# Reading a minibinder interface on a prevent-host-death protein

The target is a prevent-host-death protein from Nitriliruptor sp., and the sequence used may cover just one domain. Its site combines strands, loops and a helical face, with acidic side chains set among nonpolar patches.

Target sequence: MRALAAERCVQRRGYVLYVQNVHSMGFVMNAAKDLTATAVRGSWAASLNAAADRRPVVFHRGDQDFALLPAQLLRDVLRRTVPAPEIIAEDVGWTVLLPGHPVAADGMTLDEALRDFVSALRDYADAWDDRLHRAPNHQHAAALVQHVSVSDDDELLAWASGPDGQPALQQA

Starting binder, 67 residues: MTDEERLQRIVVAARRAARRRLWAKDEPDEPTAADVLAEVEEEFGVSDLELRLEFDGYRVRVRVERR

Modelled complex:
């Protein structure tokens, strides 16, 4: 039974390296690997407290594994996967663009361009979910779309302002 | 609104239209200046513009002139 649970974890991309070396230690810590969705629901407060303590709660339902984790941890990980947006002062107006991704925005002021960028992110994520994920030139955008889906507008606006709030200095 | 301010808004609108066409649906990677010009002339109710686009990835440089 424990070997079957470990093999399912090994076959999931997010946990391959951890799980392959845990079989012996998994025997010692086996209670954490056998957690079901029903058990998480039955111990909801404990599960949330464990997740808040920076230990993602991993559980399964059938052949699928899931993780309960603070949303901010997920956002931080996804943000590091996507390139930082670039802010460009143009001869006229402002541009915000995302390197390597077809999302960009423009405005007469920086604030206008940043709000247009958040709107463009939402529109792109919708189009990606609808159709573009099947196009070869858009398949790499999954992390961006996931980042958009777990972020509110204020969080996206903060991200677009730069990882440290510094605009990219580019000449038109 | 002054003529200078309107021209600046036209430049920004043209950049936005060009970029939107790069990713919206399955359109070609590079929109034509004619398609972008048509959209901008319709939006601003003008018909005497020349438009040049230059792409560097998804960054678009726009030049607008009156005839």
């Amino acid at each position: 039974m424990r070997a079957l649970a470990a093999e399912r974890c090994v076959q999931r991309r997010g946990y391959v390296l951890y799980v392959q070396n845990v079989h012996s230690m998994g025997f010692v810590m086996n209670a954490a690997k056998d957690l079901t969705a029903t058990a998480v629901r039955g111990s909801w407060a404990a599960s949330l407290n464990a997740a808040a303590d920076r230990r993602p709660v991993v559980f399964h339902r059938g052949d699928q594994d899931f993780a309960l984790l603070p949303a901010q941890l997920l956002r931080d990980v996804l943000r590091r996967t996507v390139p930082a947006p670039e802010i460009i002062a143009e001869d006229v107006g402002w541009t915000v663009l995302l390197p390597g991704h077809p999302v960009a925005a423009d405005g007469m002021t920086l604030d206008e361009a940043l709000r247009d960028f958040v709107s463009a992110l939402r529109d792109y994520a919708d189009a990606w979910d609808d159709r573009l994920h099947r196009a070869p030139n858009h398949q790499h955008a999954a992390a961006l779309v996931q980042h958009v889906s777990v972020s509110d507008d204020d969080e996206l606006l903060a991200w677009a302002s730069g990882p440290d709030g510094q605009p990219a200095l580019q000449q038109a | 609104m002054t003529d200078e301010e309107r021209l600046q808004r036209i430049v920004v609108a043209a950049r936005r239209a060009a970029r939107r066409r790069l990713w919206a649906k399955d359109e070609p990677d590079e929109p034509t200046a004619a398609d972008v010009l048509a959209e901008v002339e319709e939006e601003f109710g003008v018909s005497d513009l020349e438009l040049r686009l230059e792409f560097d990835g998804y960054r678009v440089r726009v030049r607008v002139e009156r005839r």

None of these binders has been made or assayed, so every structure and outcome here is computed, not measured.

The starting binder lays its first helix across the site, from the target's Val92 and Met108, past Asp106, to Tyr124. A binder loop and the second strand sit near the target's Pro102 and Leu97. Every change is made in the binder, and each design is compared with the reference, the best design so far.

## 1. What follows from Asp26 to Phe and Arg59 to Gln?

Predicted binding is about the same, so the starting design remains the reference. In the first helix, Asp26 forms a salt bridge with the target's Arg131, whereas Phe rests against Leu132, Ala135 and His138. In the second strand, Gln59 keeps the arginine's contact with the target's Leu97 but loses Ile88, the salt bridge to Glu90 and a hydrogen bond to the Gln171 backbone. The binder's Arg20 also gains a salt bridge to the target's Asp116. Gains and losses may simply cancel.

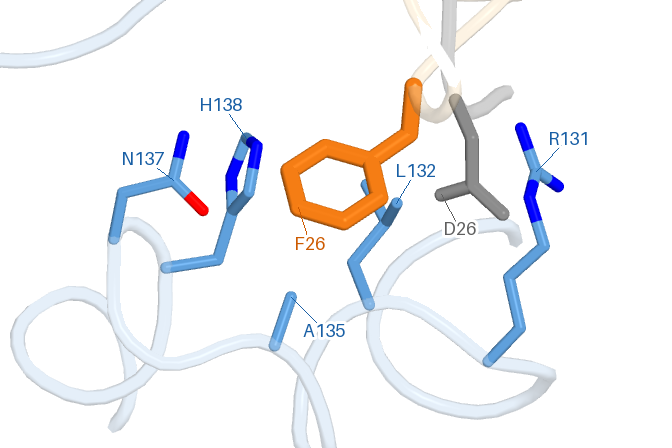
Asp26 to Phe near the target's Arg131, Leu132, Ala135 and His138, with the old side chain gray, the new one orange and target residues blue. The close-ups each come from a single predicted structure, whose polar contacts are dashed; the discussion ignores those that don't recur across predictions.

## 2. How does the binder fare with Ala24 to Trp and Tyr58 to Glu?

It comes out ahead in the prediction and becomes the reference, carrying both changes forward. Ala24 makes no lasting contact from the first helix, but the broad tryptophan ring reaches the target's Asp123, Tyr124 and Ala127. In the loop, Tyr58 lies against the target's His101 and Pro102, while Glu hydrogen-bonds to the backbone of Gly100.

The binder's Arg19 and Trp23 lose their packing on the target's Thr95 and Tyr124, respectively. The added ring surface and hydrogen bond plausibly outweigh this, though their shares cannot be separated.

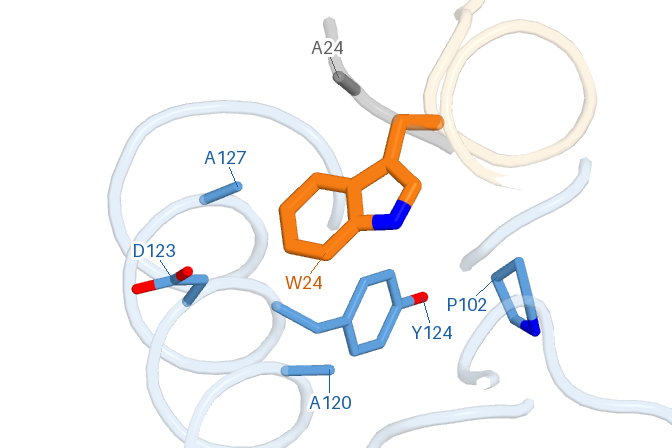
Ala24 to Trp beside the target's Asp123, Tyr124 and Ala127.

## 3. What is the effect of Val12 to Ala and Arg61 to Ile?

Predicted affinity is much lower, and the model cannot place the binder reliably. In the reference, Val12 on the first helix nestles among the target's Val92, Asp106, Gly107 and Met108. Alanine would probably leave that space underfilled. Arg61, in the second strand, has no persistent target contact, so Val12 is the likelier cause, although an effect on the binder's fold is possible.

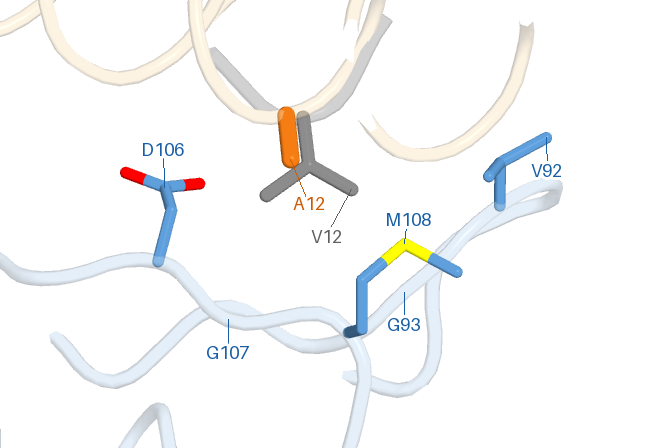
Val12 to Ala, laid onto the reference pose, with the target's Val92, Asp106, Gly107 and Met108.

## 4. What about Val12 to Ala with Arg59 to Lys?

The calculation strongly disfavors this pair and finds no dependable binding arrangement. Arg59 touches the target's Ile88 and pairs with Glu90, and lysine preserves its positive charge. Since design 1 withstands losing that charge entirely, suspicion falls on the alanine shared with design 3.

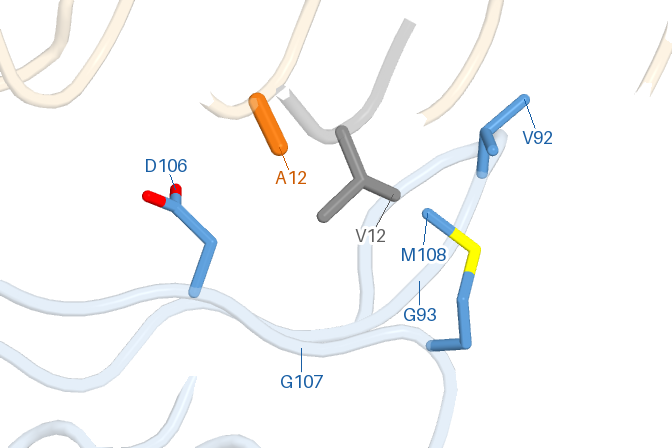
Val12 to Ala among the target's Val92, Gly93, Asp106, Gly107 and Met108.

## 5. Where do Lys25 to Arg and Arg59 to Glu lead?

Predicted binding is weaker. Lys25, in the first helix, only grazes the target's Asn137 and His138, and Arg adds backbone hydrogen bonding there. Glu59, however, gives up both Ile88 and the salt bridge to Glu90, leaving it with no regular partner on the target. Putting a negative charge near Glu90 may cost more than the neutral glutamine of design 1.

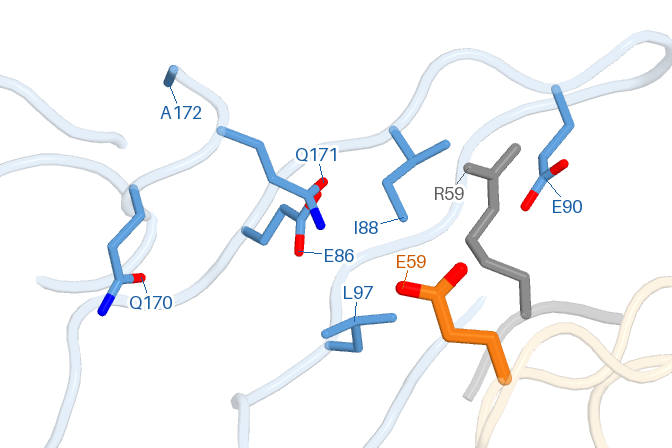
Arg59 to Glu near the target's Ile88, Glu90 and Leu97.

## 6. What happens with Arg20 to Leu and Arg59 to Lys?

These changes are expected to reduce affinity sharply, and the binder's placement becomes uncertain. From the first helix, Arg20 forms a salt bridge with the target's Asp116. Leucine is shorter and uncharged, so it cannot supply that pairing. This seems a larger disturbance than swapping one positive side chain for another at 59, but Lys59 is not tested alone.

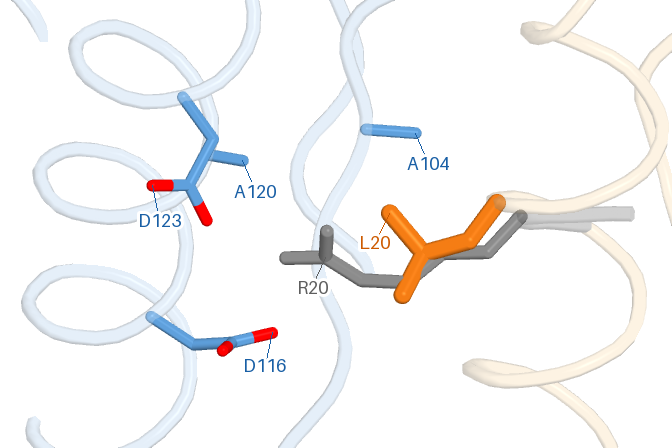
Arg20 to Leu, laid onto the reference pose, near the target's Asp116, Ala120 and Asp123.

## 7. How do Arg20 to Gln and Arg59 to Gln compare with the reference?

The design comes out far behind in the prediction, with no trustworthy model of the complex. Glutamine can hydrogen-bond, but it cannot reproduce the salt bridges from Arg20 to the target's Asp116 or from Arg59 to Glu90. Gln59 is tolerated in design 1, albeit in a different background, which suggests that polarity without charge is insufficient at 20.

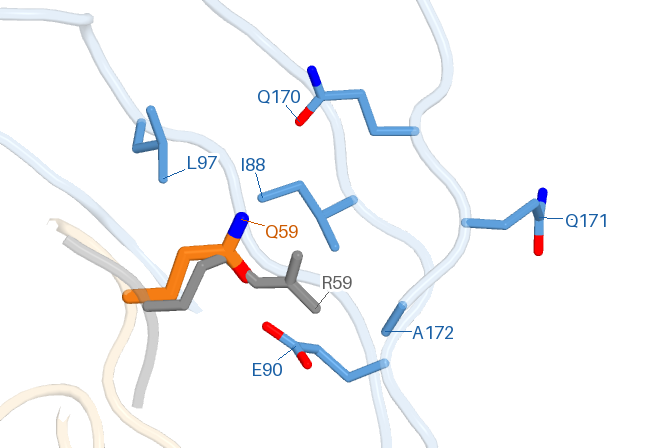
Arg59 to Gln beside the target's Ile88, Glu90 and Leu97.

## 8. What comes of Trp24 to Ala and Glu58 to Pro?

Predicted affinity is lower. Returning to alanine removes the ring's contacts with the target's Asp123, Tyr124 and Ala127. Proline cannot make the hydrogen bond to the target's Gly100 and merely brushes Leu97. The binder's Arg19 regains contact with Thr95, while its Arg16 loses packing against Asp116. The result supports the value of the pair introduced in design 2, again without separating them.

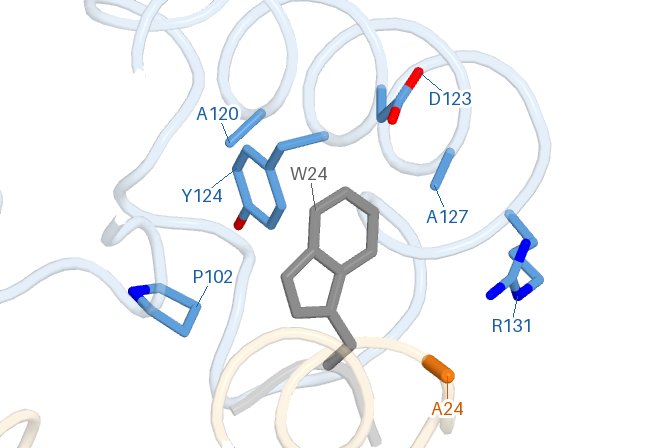
Trp24 to Ala facing the target's Asp123, Tyr124 and Ala127.

## 9. What do Val12 to Met and Arg15 to Asn do?

Predicted binding is far weaker, and no convincing pose emerges. One helical turn from Val12, Arg15 forms salt bridges with the target's Glu90 and Asp106 and hydrogen-bonds to Thr95 and the Val92 backbone. Asparagine has neither the reach nor the charge for this network. Methionine stays nonpolar but may be too long for valine's space, so either change could be responsible.

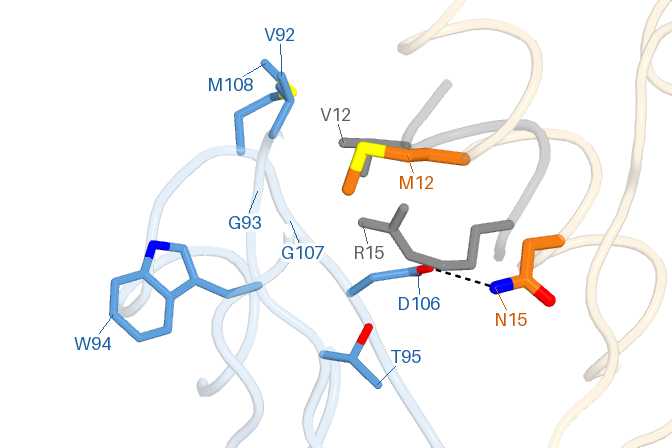
Val12 to Met and Arg15 to Asn with the target's Val92, Thr95, Asp106 and Met108.

## 10. What results from Val11 to Arg and Arg16 to Gln?

A large drop in affinity is expected, and the binding position is left unresolved. Both residues are in the first helix, where Val11 leans on the target's Val92 and Arg16 lies against Asp106 and forms a salt bridge with Asp116. The design puts charge at a nonpolar contact and removes it from an acidic one, and both moves could be costly.

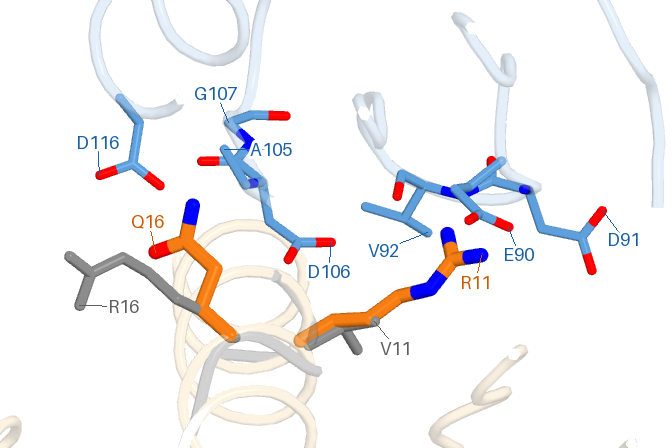
Arg16 to Gln and Val11 to Arg, laid onto the reference pose, near the target's Val92, Asp106 and Asp116.

## 11. How does the prediction respond to Arg19 to Ala and Glu58 to Phe?

The design falls well behind, and its docking cannot be trusted. Arg19, in the first helix, covers the target's Ala104 and pairs with Asp106, roles that alanine is probably too small to fill. Phenylalanine cannot make the side-chain hydrogen bond from position 58 to the target's Gly100. The starting design holds its pose with a similar ring, Tyr58, so the loss at 19 may matter more.

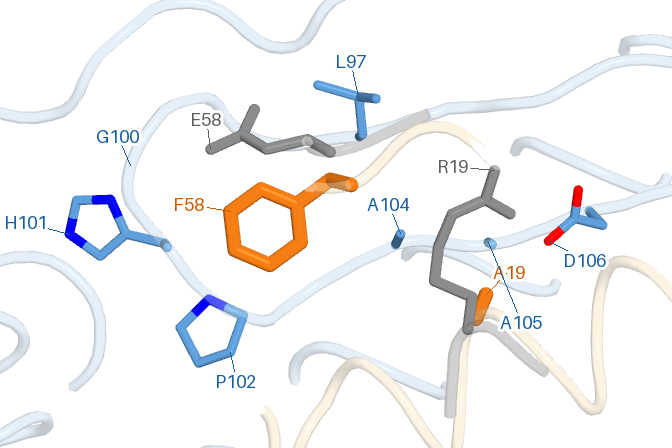
Glu58 to Phe and Arg19 to Ala, laid onto the reference pose, with the target's Gly100, Pro102, Ala104 and Asp106.

## 12. What follows from Arg19 to His and Glu27 to His?

Predicted binding is much stronger, and this design becomes the reference with both histidines retained. His19 keeps the contact with the target's Ala104 and replaces the salt bridge to Asp106 with packing and a hydrogen bond. Position 27, in a loop, has no sustained target contact before or after.

Elsewhere, the binder's Arg16 gains a backbone hydrogen bond with the target's Asp106, Leu22 meets Pro102, and Trp23 reaches Tyr124 as Trp24 leaves it. A compact ring at 19 may let the helix seat better, but an indirect contribution from His27 cannot be excluded.

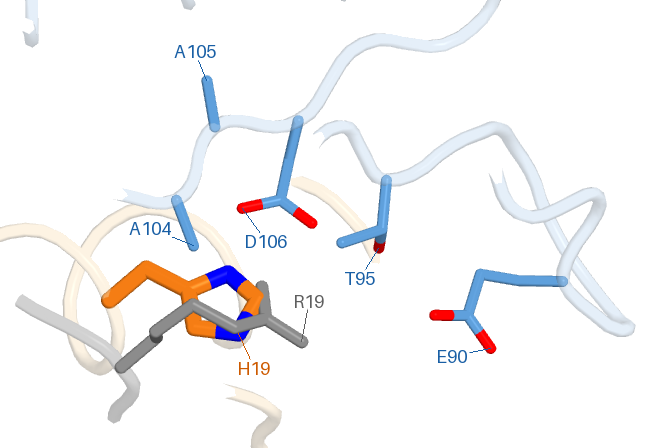
Arg19 to His beside the target's Thr95, Ala104 and Asp106.

## 13. What is the effect of Arg15 to His and Glu58 to Ser?

This pair is heavily disfavored by the calculation, which yields no reliable complex. Histidine is probably too short to span the target's Glu90, Val92, Thr95 and Asp106 as Arg15 does, and it is usually uncharged. Serine may likewise fall short of the target's Pro99 and Gly100, which Glu58 reaches. A residue that appears to suit position 19 need not suit the neighboring turn.

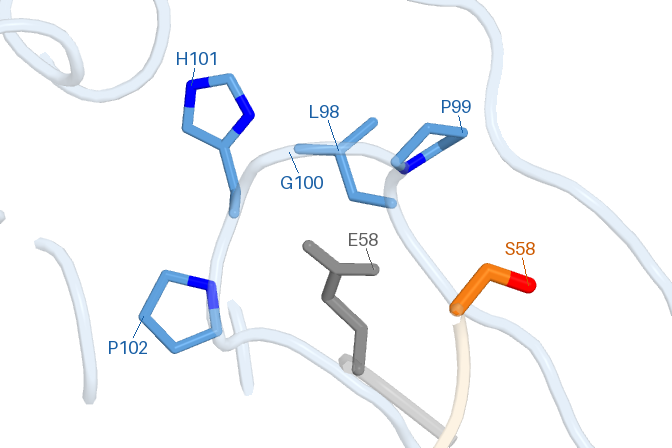
Glu58 to Ser, laid onto the reference pose, near the target's Pro99 and Gly100.

## 14. What happens with Arg16 to Ile and Arg20 to Met?

Predicted affinity is far lower, and the binder adopts a different pose. In the reference, both arginines pair with the target's Asp116, and Arg20 also pairs with Asp123 and lies over Ala120. In the new arrangement, Ile16 contacts the target's Thr95, Ala104 and Asp106, while Met20 contacts Pro102 and Val103. These nonpolar side chains find other surfaces, suggesting that the arginines help fix the helix's position.

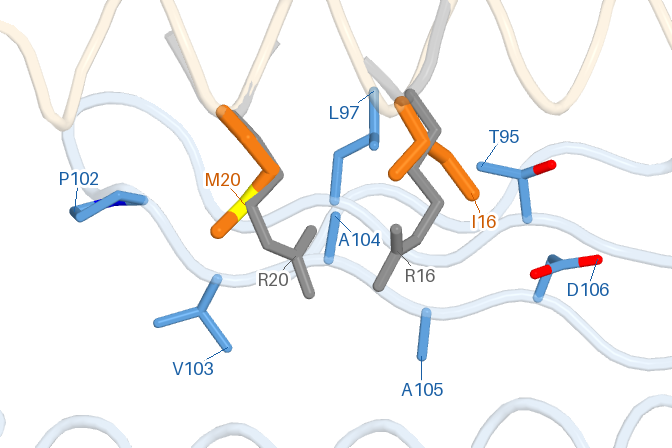
Arg20 to Met and Arg16 to Ile, with the old binder laid onto the new pose, near the target's Thr95, Pro102, Val103, Ala104 and Asp106.

## 15. What about Val12 to Arg and His19 to Arg?

The prediction puts this design far behind and leaves its orientation in doubt. Arg19 replaces the histidine that fits against the target's Ala104 and Asp106, but earlier references hold their pose with that arginine. The likelier disruption is a long, charged side chain at 12, in the snug space by the target's Val92 and Met108.

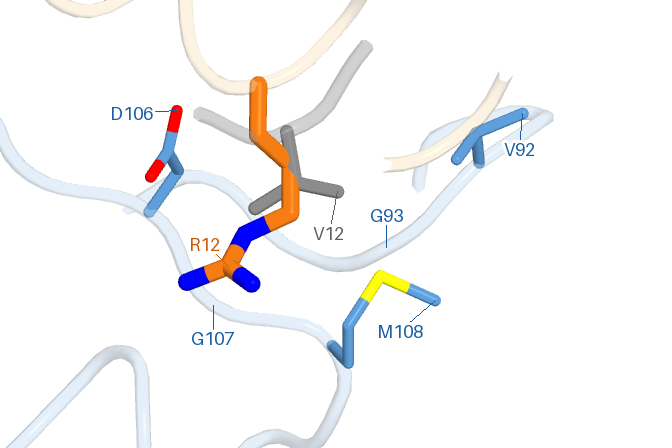
Val12 to Arg among the target's Val92, Asp106, Gly107 and Met108.

## 16. How does the binder fare with Arg20 to Glu and Leu22 to Glu?

Predicted binding is much weaker, with no well-defined placement. Glu20 would face the target's Asp116 and Asp123, probably turning attraction into repulsion. Glu22 puts another charge on the first helix, where leucine makes a nonpolar contact with the target's Pro102. Both look like poor chemical matches.

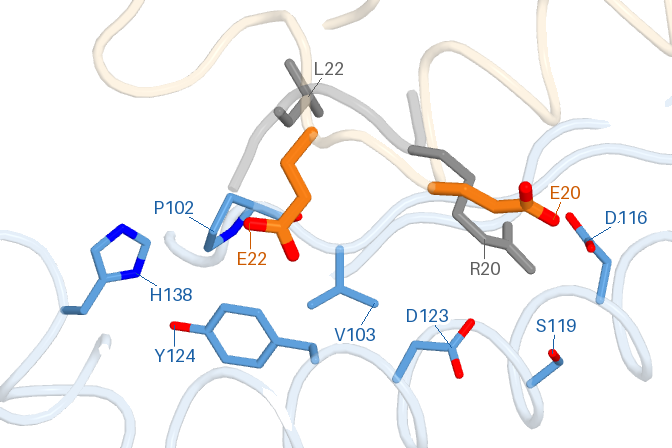
Arg20 to Glu and Leu22 to Glu, laid onto the reference pose, with the target's Pro102, Asp116 and Asp123.

## 17. What comes of Arg16 to Met and Arg20 to Ser?

The changes are expected to reduce affinity greatly, and the model settles on no credible arrangement. Methionine offers length and serine a hydroxyl, but neither can form the arginines' salt bridges to the target's Asp116 or, from position 20, Asp123. As in design 14, the lost positive charge is the probable explanation.

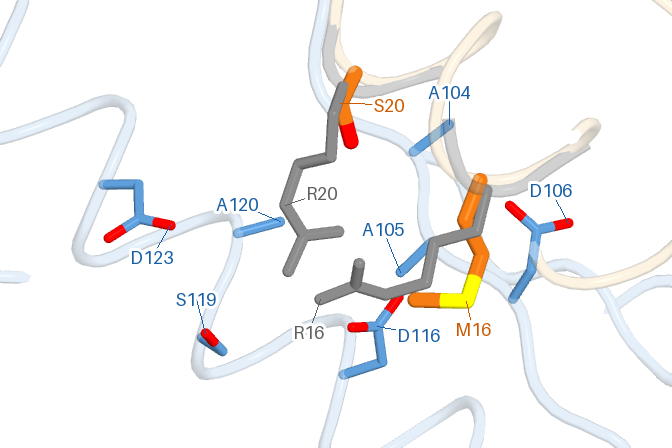
Arg16 to Met and Arg20 to Ser, laid onto the reference pose, near the target's Asp106, Asp116 and Asp123.

## What this target wants from a binder

Design 12 is the best overall, with a confidently modelled interface and predicted binding far stronger than at the start. It carries Arg19 to His, Ala24 to Trp, Glu27 to His and Tyr58 to Glu.

Final binder: MTDEERLQRIVVAARRAAHRRLWWKDHPDEPTAADVLAEVEEEFGVSDLELRLEFDGERVRVRVERR

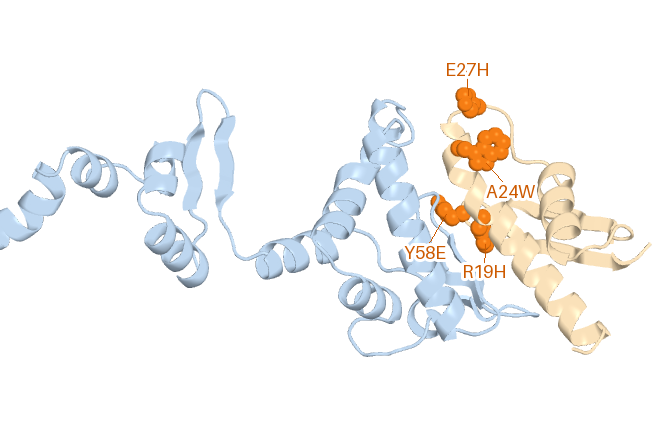
The whole final complex, with the target pale blue, the binder pale orange and side chains that differ from the start shown as orange spheres.

The predictions favor a helix that matches the site's alternating nonpolar and acidic patches. Because the changes come in pairs, each preference is an inference. Binder position 12 appears to need a compact, branched side chain such as valine against the target's Val92 and Met108. Arginine suits 15, facing the target's Glu90 and Asp106, and also 16 and 20, facing Asp116 and, for 20, Asp123. At 19, the favored design has histidine against the target's Ala104 and Asp106.

Farther along, the binder's Leu22 and Trp23 supply nonpolar surface for the target's Pro102, with Trp23 extending to Tyr124 and Leu132. Trp24 and Glu58 are favored as a pair, though Glu58's hydrogen bond to the target's Gly100 is the clearer contact in the final model. Arg59 complements the target's Glu90 but seems less critical, and contacts reveal no role for His27.

The calculations argue against shrinking or enlarging Val12, removing the charge at 15, 16 or 20, and stripping position 19 down to alanine. They also argue against putting charges at the nonpolar contacts of 11 and 22, or acidic side chains at 20 and 59, where the target is already negative.